# Mutations in a nanobody designed against a Streptomycetaceae carrier domain-containing protein

The target was a carrier domain-containing protein from Streptomycetaceae, possibly a single domain of it.

Target sequence: MTAPAPTPASVARLVERATDGRLAAAELMDSTEPLAALGVSSLSLLRLADSLESEYGVLIDLGDRALYTEGLAGLTARVRALAAEGTE

Starting nanobody, numbered sequentially along the chain: EVQLQASGGGLVQPGGSLRLSCAASGIIEIIFRMSWYRQAPGKQREVVATINISGVTRYQDSVEGRFTISRDMAKNTVYLQMNSLKPEDTAVYFCNAIVLNGGIVQYWGQGTQVTVSS

Predicted starting complex, target first:
């Protein structure tokens, strides 16, 4: 049995947690802005990456800034791609 | 400025073992994550193993069960124990540190060659 694929809703909840609730998941679902433009701090982005790795069993390359210059939808797509690569 | 010094590479036969070390020195604030990457000839650099500030480890699927990342917090040093080596593991291995200093700063060490061949 495998975990469900990442969705915008599930990733948004992890973003909300990483910001200690400062940025609500519902607001993220309504936005196309990059997460950094929404005020997600560098530390929150690192916490988010740890949560994504734990939740979806992926290994995120934190040196690839492209993962953090996109908004919720782009980030979700990247995590989904990583999860597909790691399934064997 | 942080400097990373990697060592421990070499030539081994298939099934052999190597232990890589990467020591961080210089003005060191908070190390969020230390990682090993590798780059085989003609391929893109890829992340192999990581250990974060909480001690949680993660591995690329192809090395899980064979490689073990660990650290010595007092020495700011990370290790990669590589067992059951295969020719496919042949690459230059690089260590990497993500350091928090009001922002995210990434440091890379020099590569160390690992060659797995009969």
């Amino acid at each position: 049995m495998t975990a469900p694929a990442p969705t915008p809703a599930s990733v948004a909840r992890l973003v909300e947690r990483a910001t200690d609730g400062r940025l609500a998941a519902a607001e993220l679902m309504d936005s196309t802005e990059p997460l950094a433009a929404l005020g997600v701090s560098s530390l929150s982005l690192l916490r988010l990456a740890d949560s994504l790795e734990s939740e979806y069993g992926v290994l995120i390359d934190l040196g690839d800034r492209a993962l953090y210059t996109e908004g919720l939808a782009g980030l979700t797509a990247r995590v989904r791609a990583l999860a597909a690569e790691g399934t064997e | 400025e942080v400097q990373l010094q990697a060592s421990g590479g070499g030539l081994v036969q298939p099934g052999g073992s190597l232990r890589l070390s990467c020591a961080a020195s210089g003005i060191i604030e908070i190390i969020f994550r230390m990682s090993w990457y590798r780059q085989a000839p003609g391929k893109q650099r890829e992340v192999v193993a990581t250990i974060n500030i909480s001690g949680v480890t993660r591995y690329q699927d192809s090395v899980e069960g064979r490689f073990t990342i660990s650290r010595d917090m007092a020495k700011n040093t990370v290790y990669l124990q590589m067992n059951s080596l295969k020719p496919e593991d042949t690459a230059v291995y690089f260590c990497n540190a993500i350091v928090l200093n009001g922002g995210i700063v990434q440091y890379w060490g020099q590569g160390t060659q690992v060659t797995v061949s009969s």

All structures were predicted, and every outcome reflects a computed assessment of the interface, not a measurement.

## Design 1: p.Arg33Asn

The CDR1 mutation p.Arg33Asn ranked lower than the starting nanobody, which remained the running best. Arg33 had formed a salt bridge with target Glu53, hydrogen-bonded to the backbone of target Ile60 and rested against target Leu62. With asparagine, the binder could not be placed reliably, probably because a short, neutral side chain supplies neither the reach nor the charge for these interactions.

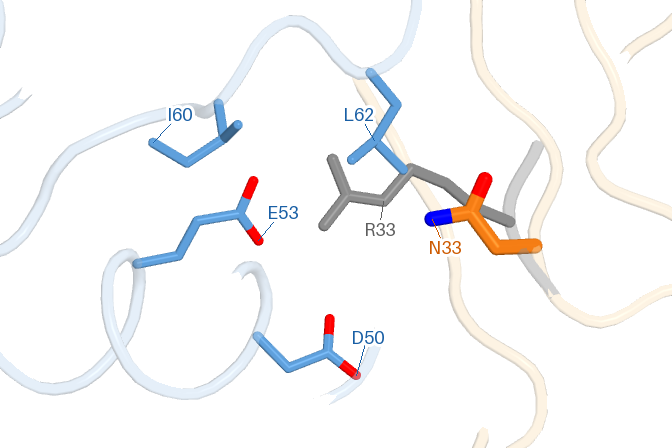
The p.Arg33Asn site, with the old side chain in gray, the new one in orange and target Asp50, Glu53, Ile60 and Leu62 in blue. Here and below, any dashes link polar atoms that lie close in one sampled model; the discussion ignores those that don't recur across predictions.

## Design 2: p.Thr50Ile

In CDR2, p.Thr50Ile came out about level with the running best and was not kept. Isoleucine lay against target Leu59, as threonine had, so the more hydrophobic side chain found no new partner. Elsewhere, binder Gln106 gained a hydrogen bond to the backbone of target Leu62, while binder Asn52 lost its bond to target Asp50.

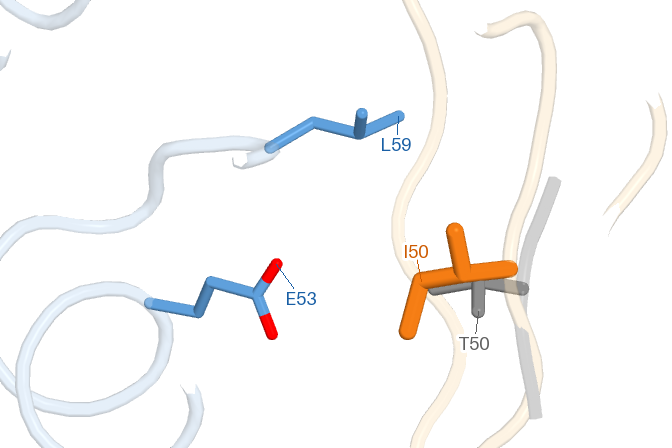
The p.Thr50Ile mutation beside target Glu53 and Leu59.

## Design 3: p.Gly103Glu

Introducing p.Gly103Glu into CDR3 left the ranking essentially unchanged, and the running best stood. Neither glycine nor glutamate made a consistent contact with the target, which may be why the added charge was tolerated. Binder Gln106 again gained a hydrogen bond to the backbone of target Leu62, without evident benefit.

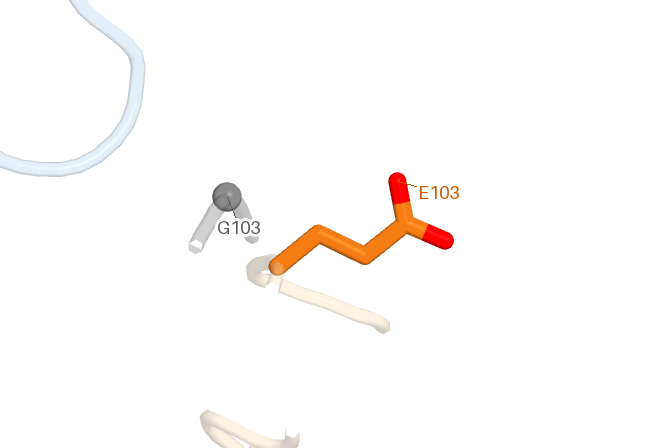
The p.Gly103Glu site, with the old binder superimposed on the new pose and no target residue near enough to draw.

## Design 4: p.Ile104Tyr

The design carrying p.Ile104Tyr in CDR3 came out behind in the prediction. Ile104 had packed against Ser42 and Leu46 on a target helix, whereas the tyrosine variant had no dependable binding pose. A long aromatic ring with a polar tip may fit this surface less well than a compact aliphatic group.

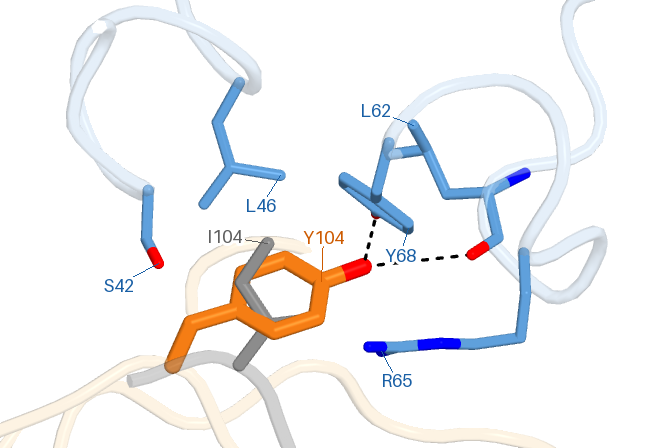
The p.Ile104Tyr mutation among target Ser42, Leu46, Leu62, Arg65 and Tyr68.

## Design 5: p.Arg33Lys/p.Asn52Tyr

The pair p.Arg33Lys/p.Asn52Tyr, in CDR1 and CDR2, ranked lower than the running best. Arg33 had engaged target Glu53, Ile60 and Leu62, and Asn52 had hydrogen-bonded to target Asp50; the variant's placement was uncertain. Lysine keeps the charge but lacks arginine's flat array of hydrogen-bond donors, and tyrosine is much bulkier than asparagine. Either change could have been responsible.

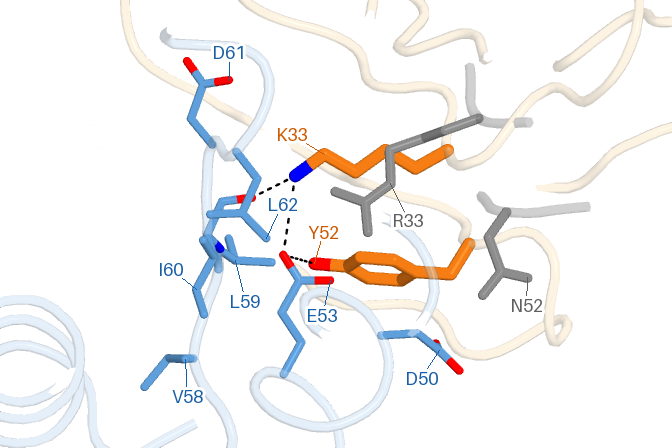
The p.Arg33Lys/p.Asn52Tyr sites with target Asp50, Glu53 and the stretch from Val58 to Leu62.

## Design 6: p.Arg58Lys/p.Ile104Val

With p.Arg58Lys/p.Ile104Val, in CDR2 and CDR3, the design roughly tied with the running best and was set aside. Lys58 still leaned on target Glu53 but lacked arginine's hydrogen bond to that residue's backbone. Val104 kept the packing against target Ser42 and Leu46 and added Leu43, consistent with a site suited to branched aliphatic groups. Binder Gln106 gained a bond to the target Leu62 backbone, and binder Asn52 lost its bond to target Asp50.

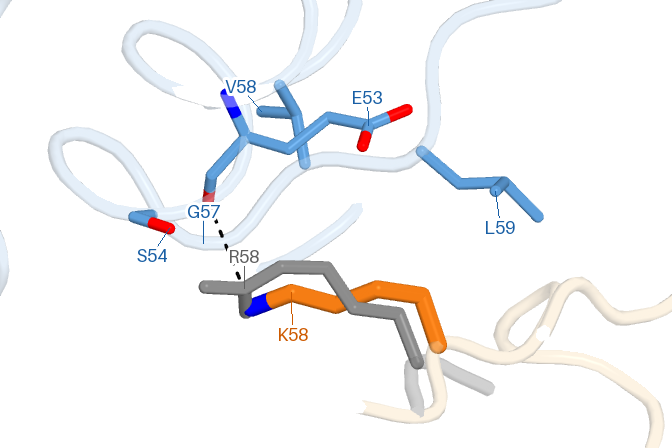
The p.Arg58Lys mutation near target Glu53, Ser54, Gly57, Val58 and Leu59.

## Design 7: p.Arg58Asn

The single CDR2 mutation p.Arg58Asn fell behind in the prediction. Where arginine had packed against target Glu53 and bonded to its backbone, asparagine gave no well-defined complex. Since the lysine-containing design had lost that bond without penalty, the likelier problem was that a small polar side chain offered too little packing surface.

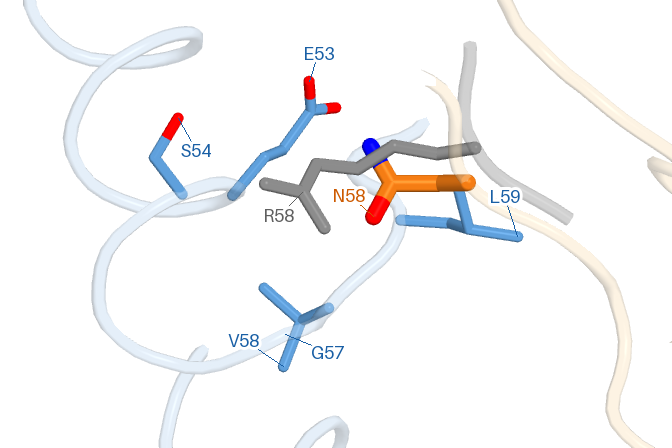
The p.Arg58Asn site with target Glu53, Ser54, Gly57, Val58 and Leu59.

## Design 8: p.Arg58His

At the same position, p.Arg58His ranked higher and became the running best. His58 gave up arginine's contacts with target Glu53 and packed against Leu59 in a target loop. Binder Asn52 gained a hydrogen bond to target Glu53 and binder Ser54 gained one to target Asp50, while framework Tyr37 lost its bond to target Asp61. The flat ring may have suited the leucine while letting CDR2 settle against the acidic helix.

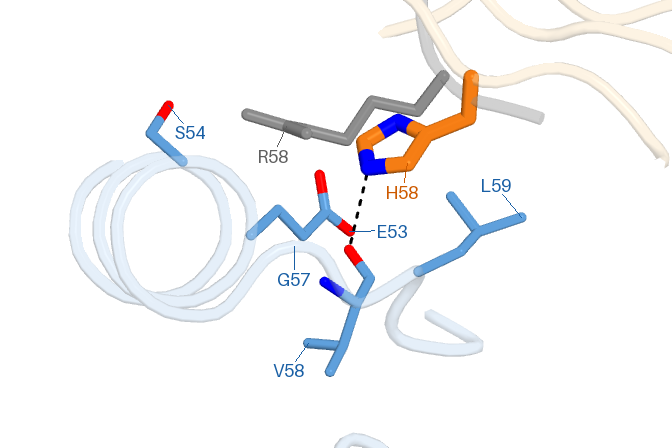
The p.Arg58His mutation alongside target Glu53, Ser54, Gly57, Val58 and Leu59.

## Design 9: p.Phe32Met/p.Ser54Gly

Adding p.Phe32Met/p.Ser54Gly, in CDR1 and CDR2, put the design far behind the new running best in the prediction. Phe32 had covered target Leu46, Asp50 and Leu62, and binder Ser54 had hydrogen-bonded to that same aspartate. No reliable pose remained. Replacing a rigid ring with a flexible chain and removing a hydroxyl could both have contributed, but their effects were not separated.

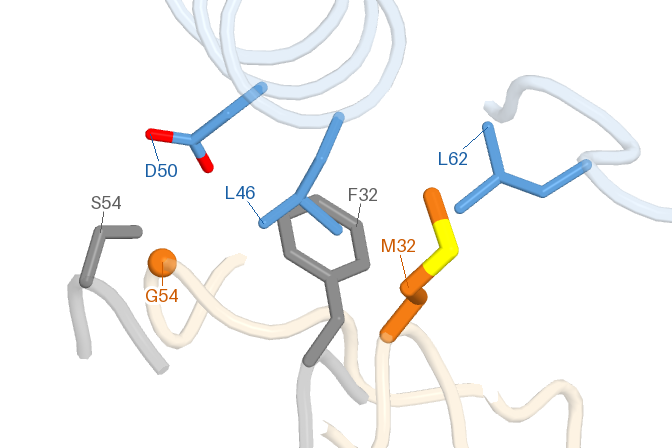
The p.Phe32Met/p.Ser54Gly sites with target Leu46, Asp50 and Leu62.

## Design 10: p.Ser54Thr

The CDR2 mutation p.Ser54Thr ranked about the same as the running best and was not adopted. Serine had hydrogen-bonded to target Asp50, whereas threonine only grazed it, and binder Asn52 lost its bond to target Glu53. The contacts did not explain why these losses carried no clear cost.

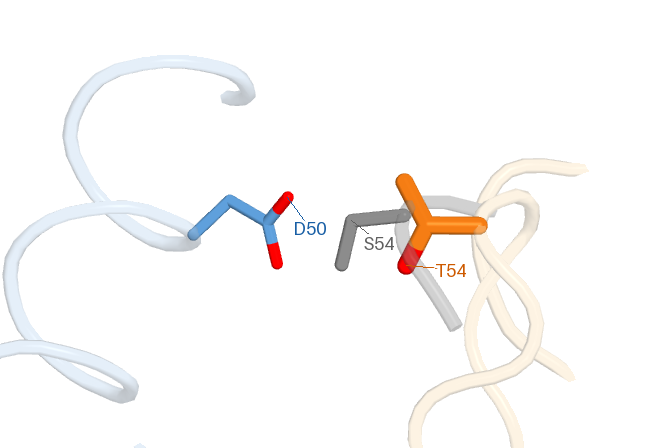
The p.Ser54Thr mutation next to target Asp50.

## Design 11: p.Phe32Asn

A lower ranking followed p.Phe32Asn in CDR1. Phenylalanine had spanned target Leu46, Asp50 and Leu62, but asparagine reached only Leu46, and the pose shifted. Binder Arg33 gained a salt bridge with target Asp50, and binder Tyr37 bonded to and packed against target Asp61. However, the hydrogen bonds from binder Asn52 to target Glu53 and binder Ser54 to target Asp50 disappeared, as did the packing of binder Leu100 against target Leu46. The large hydrophobic ring therefore appeared to help orient the binder.

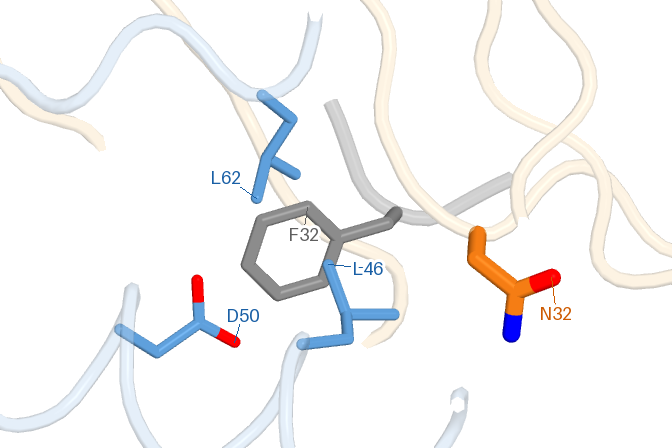
The p.Phe32Asn site with target Leu46, Asp50 and Leu62.

## Design 12: p.Thr57Ile

With p.Thr57Ile in CDR2, the design came out ahead in the prediction, and the running best now carried both Ile57 and His58. Neither threonine nor isoleucine touched the target consistently, so the contacts did not account for the gain. An indirect effect on the shape of CDR2 was one possibility.

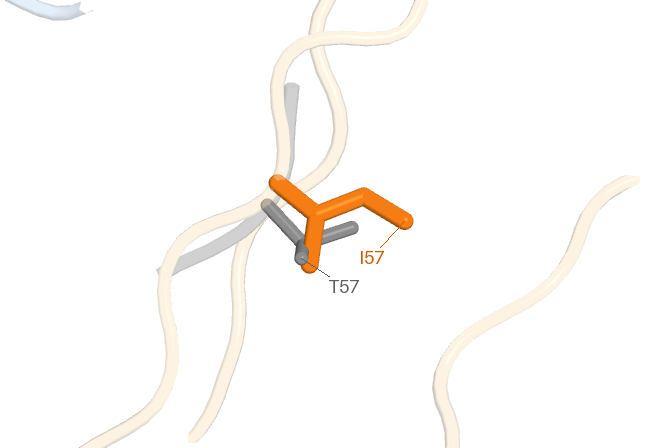
The p.Thr57Ile site, with no target residue close enough to show.

## Design 13: p.His58Val

The neighbouring mutation p.His58Val ranked far lower than the running best. Histidine had lain against target Leu59, and with valine the binder had no trustworthy placement. Hydrophobicity alone was apparently insufficient: valine, like asparagine, may lack the reach that histidine, arginine and lysine offered here.

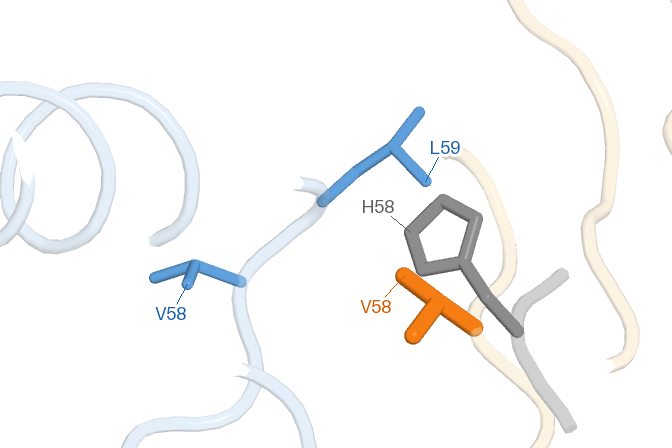
The p.His58Val mutation beside target Val58 and Leu59.

## Design 14: p.Gly102Val

In CDR3, p.Gly102Val made no appreciable difference to the ranking and was not retained. Glycine had only brushed target Ser42, and valine made no persistent contact. The position seemed too peripheral for the added hydrophobic group to find a partner.

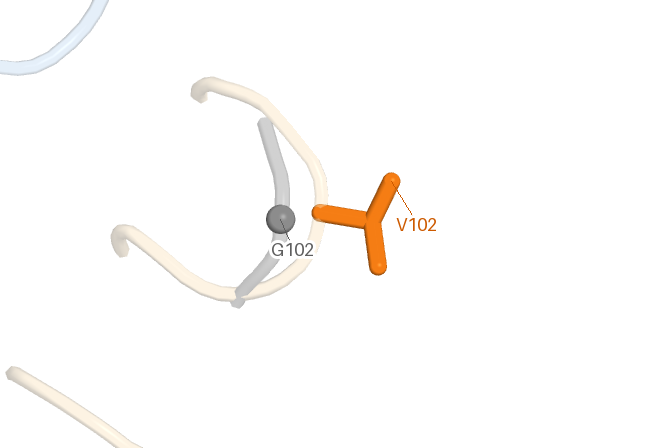
The p.Gly102Val site, with no target residue within drawing range.

## Design 15: p.Ser54Thr/p.Gly103Glu

Together, p.Ser54Thr/p.Gly103Glu in CDR2 and CDR3 ranked higher, and both entered the running best. Thr54 kept serine's hydrogen bond to target Asp50 and also packed against it, plausibly through its extra methyl group. Glu103, like glycine, only skimmed target Ser42. Each mutation had been neutral alone, but in designs lacking Ile57, so the gain could have reflected the pairing or the changed background and could not be assigned to either.

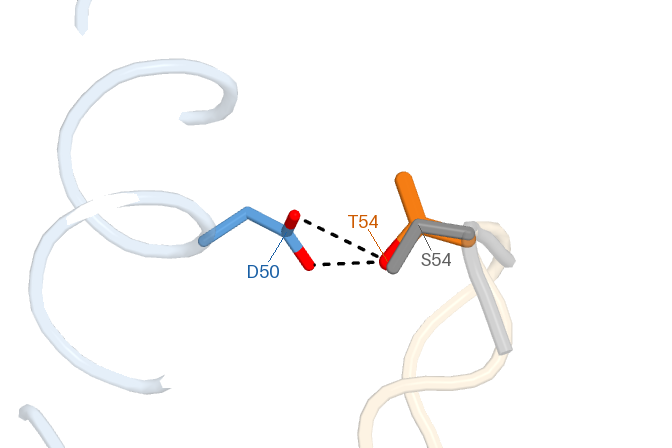
The p.Ser54Thr site with target Asp50.

## Design 16: p.Arg33Tyr

The CDR1 mutation p.Arg33Tyr came out far behind in the prediction. Arginine's salt bridge to target Glu53 and its contacts with target Ile60 and Leu62 gave way to an uncertain pose. Tyrosine offers bulk and a hydrogen-bond donor, so the result suggested that arginine's charge and geometry mattered beyond its size.

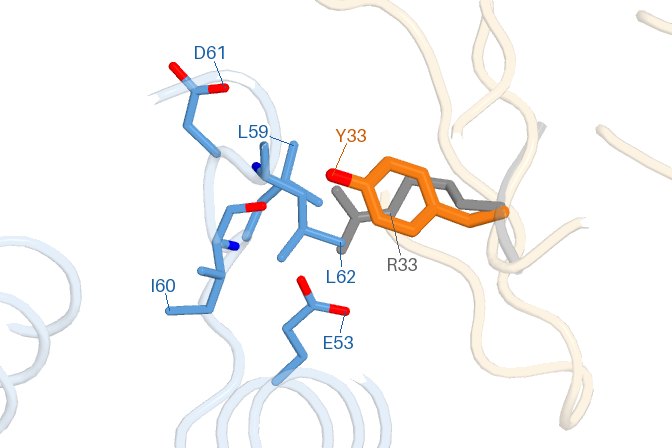
The p.Arg33Tyr variant overlaid on the earlier design's pose, with target Glu53 and Leu59 through Leu62.

## Design 17: p.Asn52Leu/p.Glu103Leu

Placing leucines in CDR2 and CDR3 through p.Asn52Leu/p.Glu103Leu gave a design that ranked far lower. Asn52 had hydrogen-bonded to target Asp50 and Glu53, whereas Glu103 had scarcely met target Ser42; the variant could not be positioned with confidence. Leucine's side chain cannot hydrogen-bond to carboxylates, which made position 52 the more plausible cause, although neither mutation was tested alone.

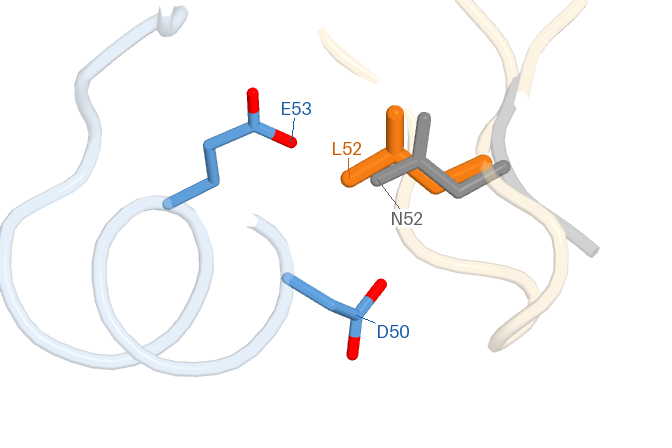
The p.Asn52Leu site, with the variant superimposed on the earlier design's pose beside target Asp50 and Glu53.

## Design 18: p.Val56Met

The design with p.Val56Met in CDR2 ranked on a par with the running best, so valine stayed. Methionine packed against target Asp50, Glu53 and Ser54, which valine had touched only lightly. Extra nonpolar contact with this polar stretch of helix may have been worth little.

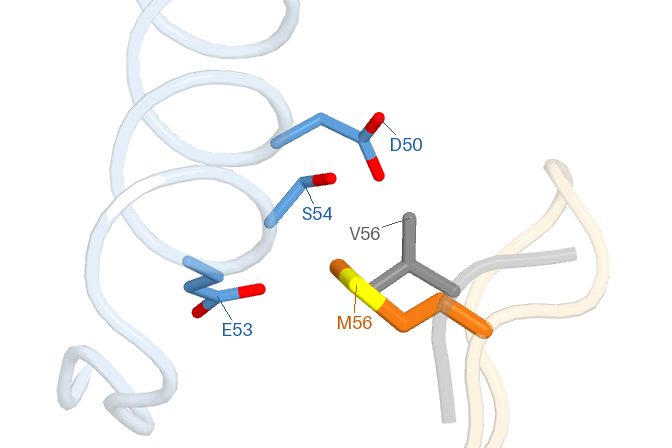
The p.Val56Met mutation near target Asp50, Glu53 and Ser54.

## Design 19: p.Arg33Glu/p.Ile98Leu

The combination p.Arg33Glu/p.Ile98Leu, in CDR1 and CDR3, fell far behind in the prediction. Arg33 had paired with target Glu53 and bonded to the target Ile60 backbone, and both original residues had packed against target Leu62. No convincing pose emerged for the variant. Repulsion between the new glutamate and the acidic helix was a likely cause, though a contribution from Leu98 could not be excluded.

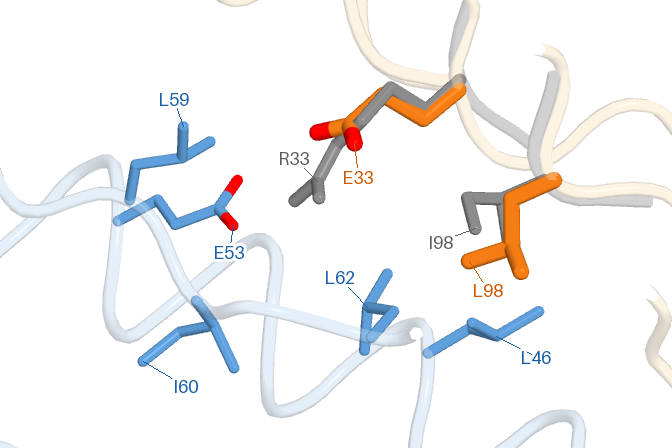
The p.Arg33Glu/p.Ile98Leu variant overlaid on the earlier design's pose, with target Leu46, Glu53, Leu59, Ile60 and Leu62.

## Final design: p.Ser54Thr/p.Thr57Ile/p.Arg58His/p.Gly103Glu

Design 15 was the best overall. It ranked far higher than the starting nanobody, and its interface was predicted with moderate confidence.

Final sequence: EVQLQASGGGLVQPGGSLRLSCAASGIIEIIFRMSWYRQAPGKQREVVATINITGVIHYQDSVEGRFTISRDMAKNTVYLQMNSLKPEDTAVYFCNAIVLNGEIVQYWGQGTQVTVSS

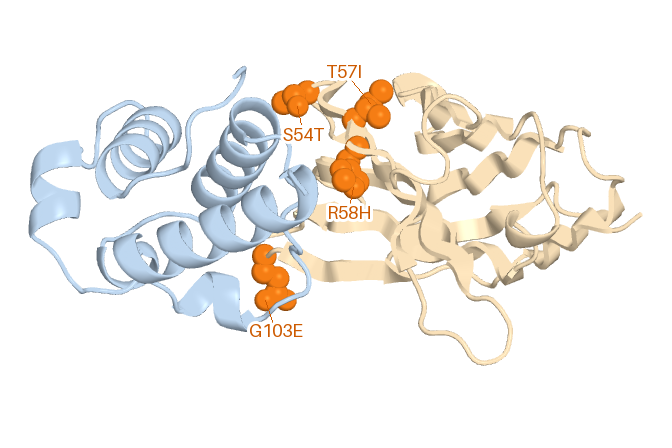
The whole final complex, with the target in pale blue, the binder in pale orange and side chains that differ from the start as orange spheres.

## What the predictions favored

Opposite the target's acidic Asp50 and Glu53, the predictions favored positive charge and hydrogen-bond donors on the binder: arginine at 33, asparagine at 52 and a small hydroxyl side chain at 54. Every design that replaced Arg33 ranked lower, although the evidence for Asn52 came only from paired mutations and its contacts.

Against the target's leucines, they favored rings and branched aliphatic groups. Binder Phe32 bridged target Leu46 and Leu62, and binder His58 joined Val47 and Thr50 around target Leu59. In CDR3, Ile98 met target Leu62, Leu100 met target Leu43 and Leu46, and Ile104 met target Ser42, Leu46 and Tyr68. Isoleucine was also preferred at binder position 57, despite making no steady contact.

The binder changes to avoid, by these predictions, were replacing Arg33, removing the ring at 32, shortening 58 to asparagine or valine, placing tyrosine at 104 and, less certainly, putting a bulky or nonpolar residue at 52. Added hydrophobic bulk at 50, 56 or 102 was tolerated but brought no predicted advantage.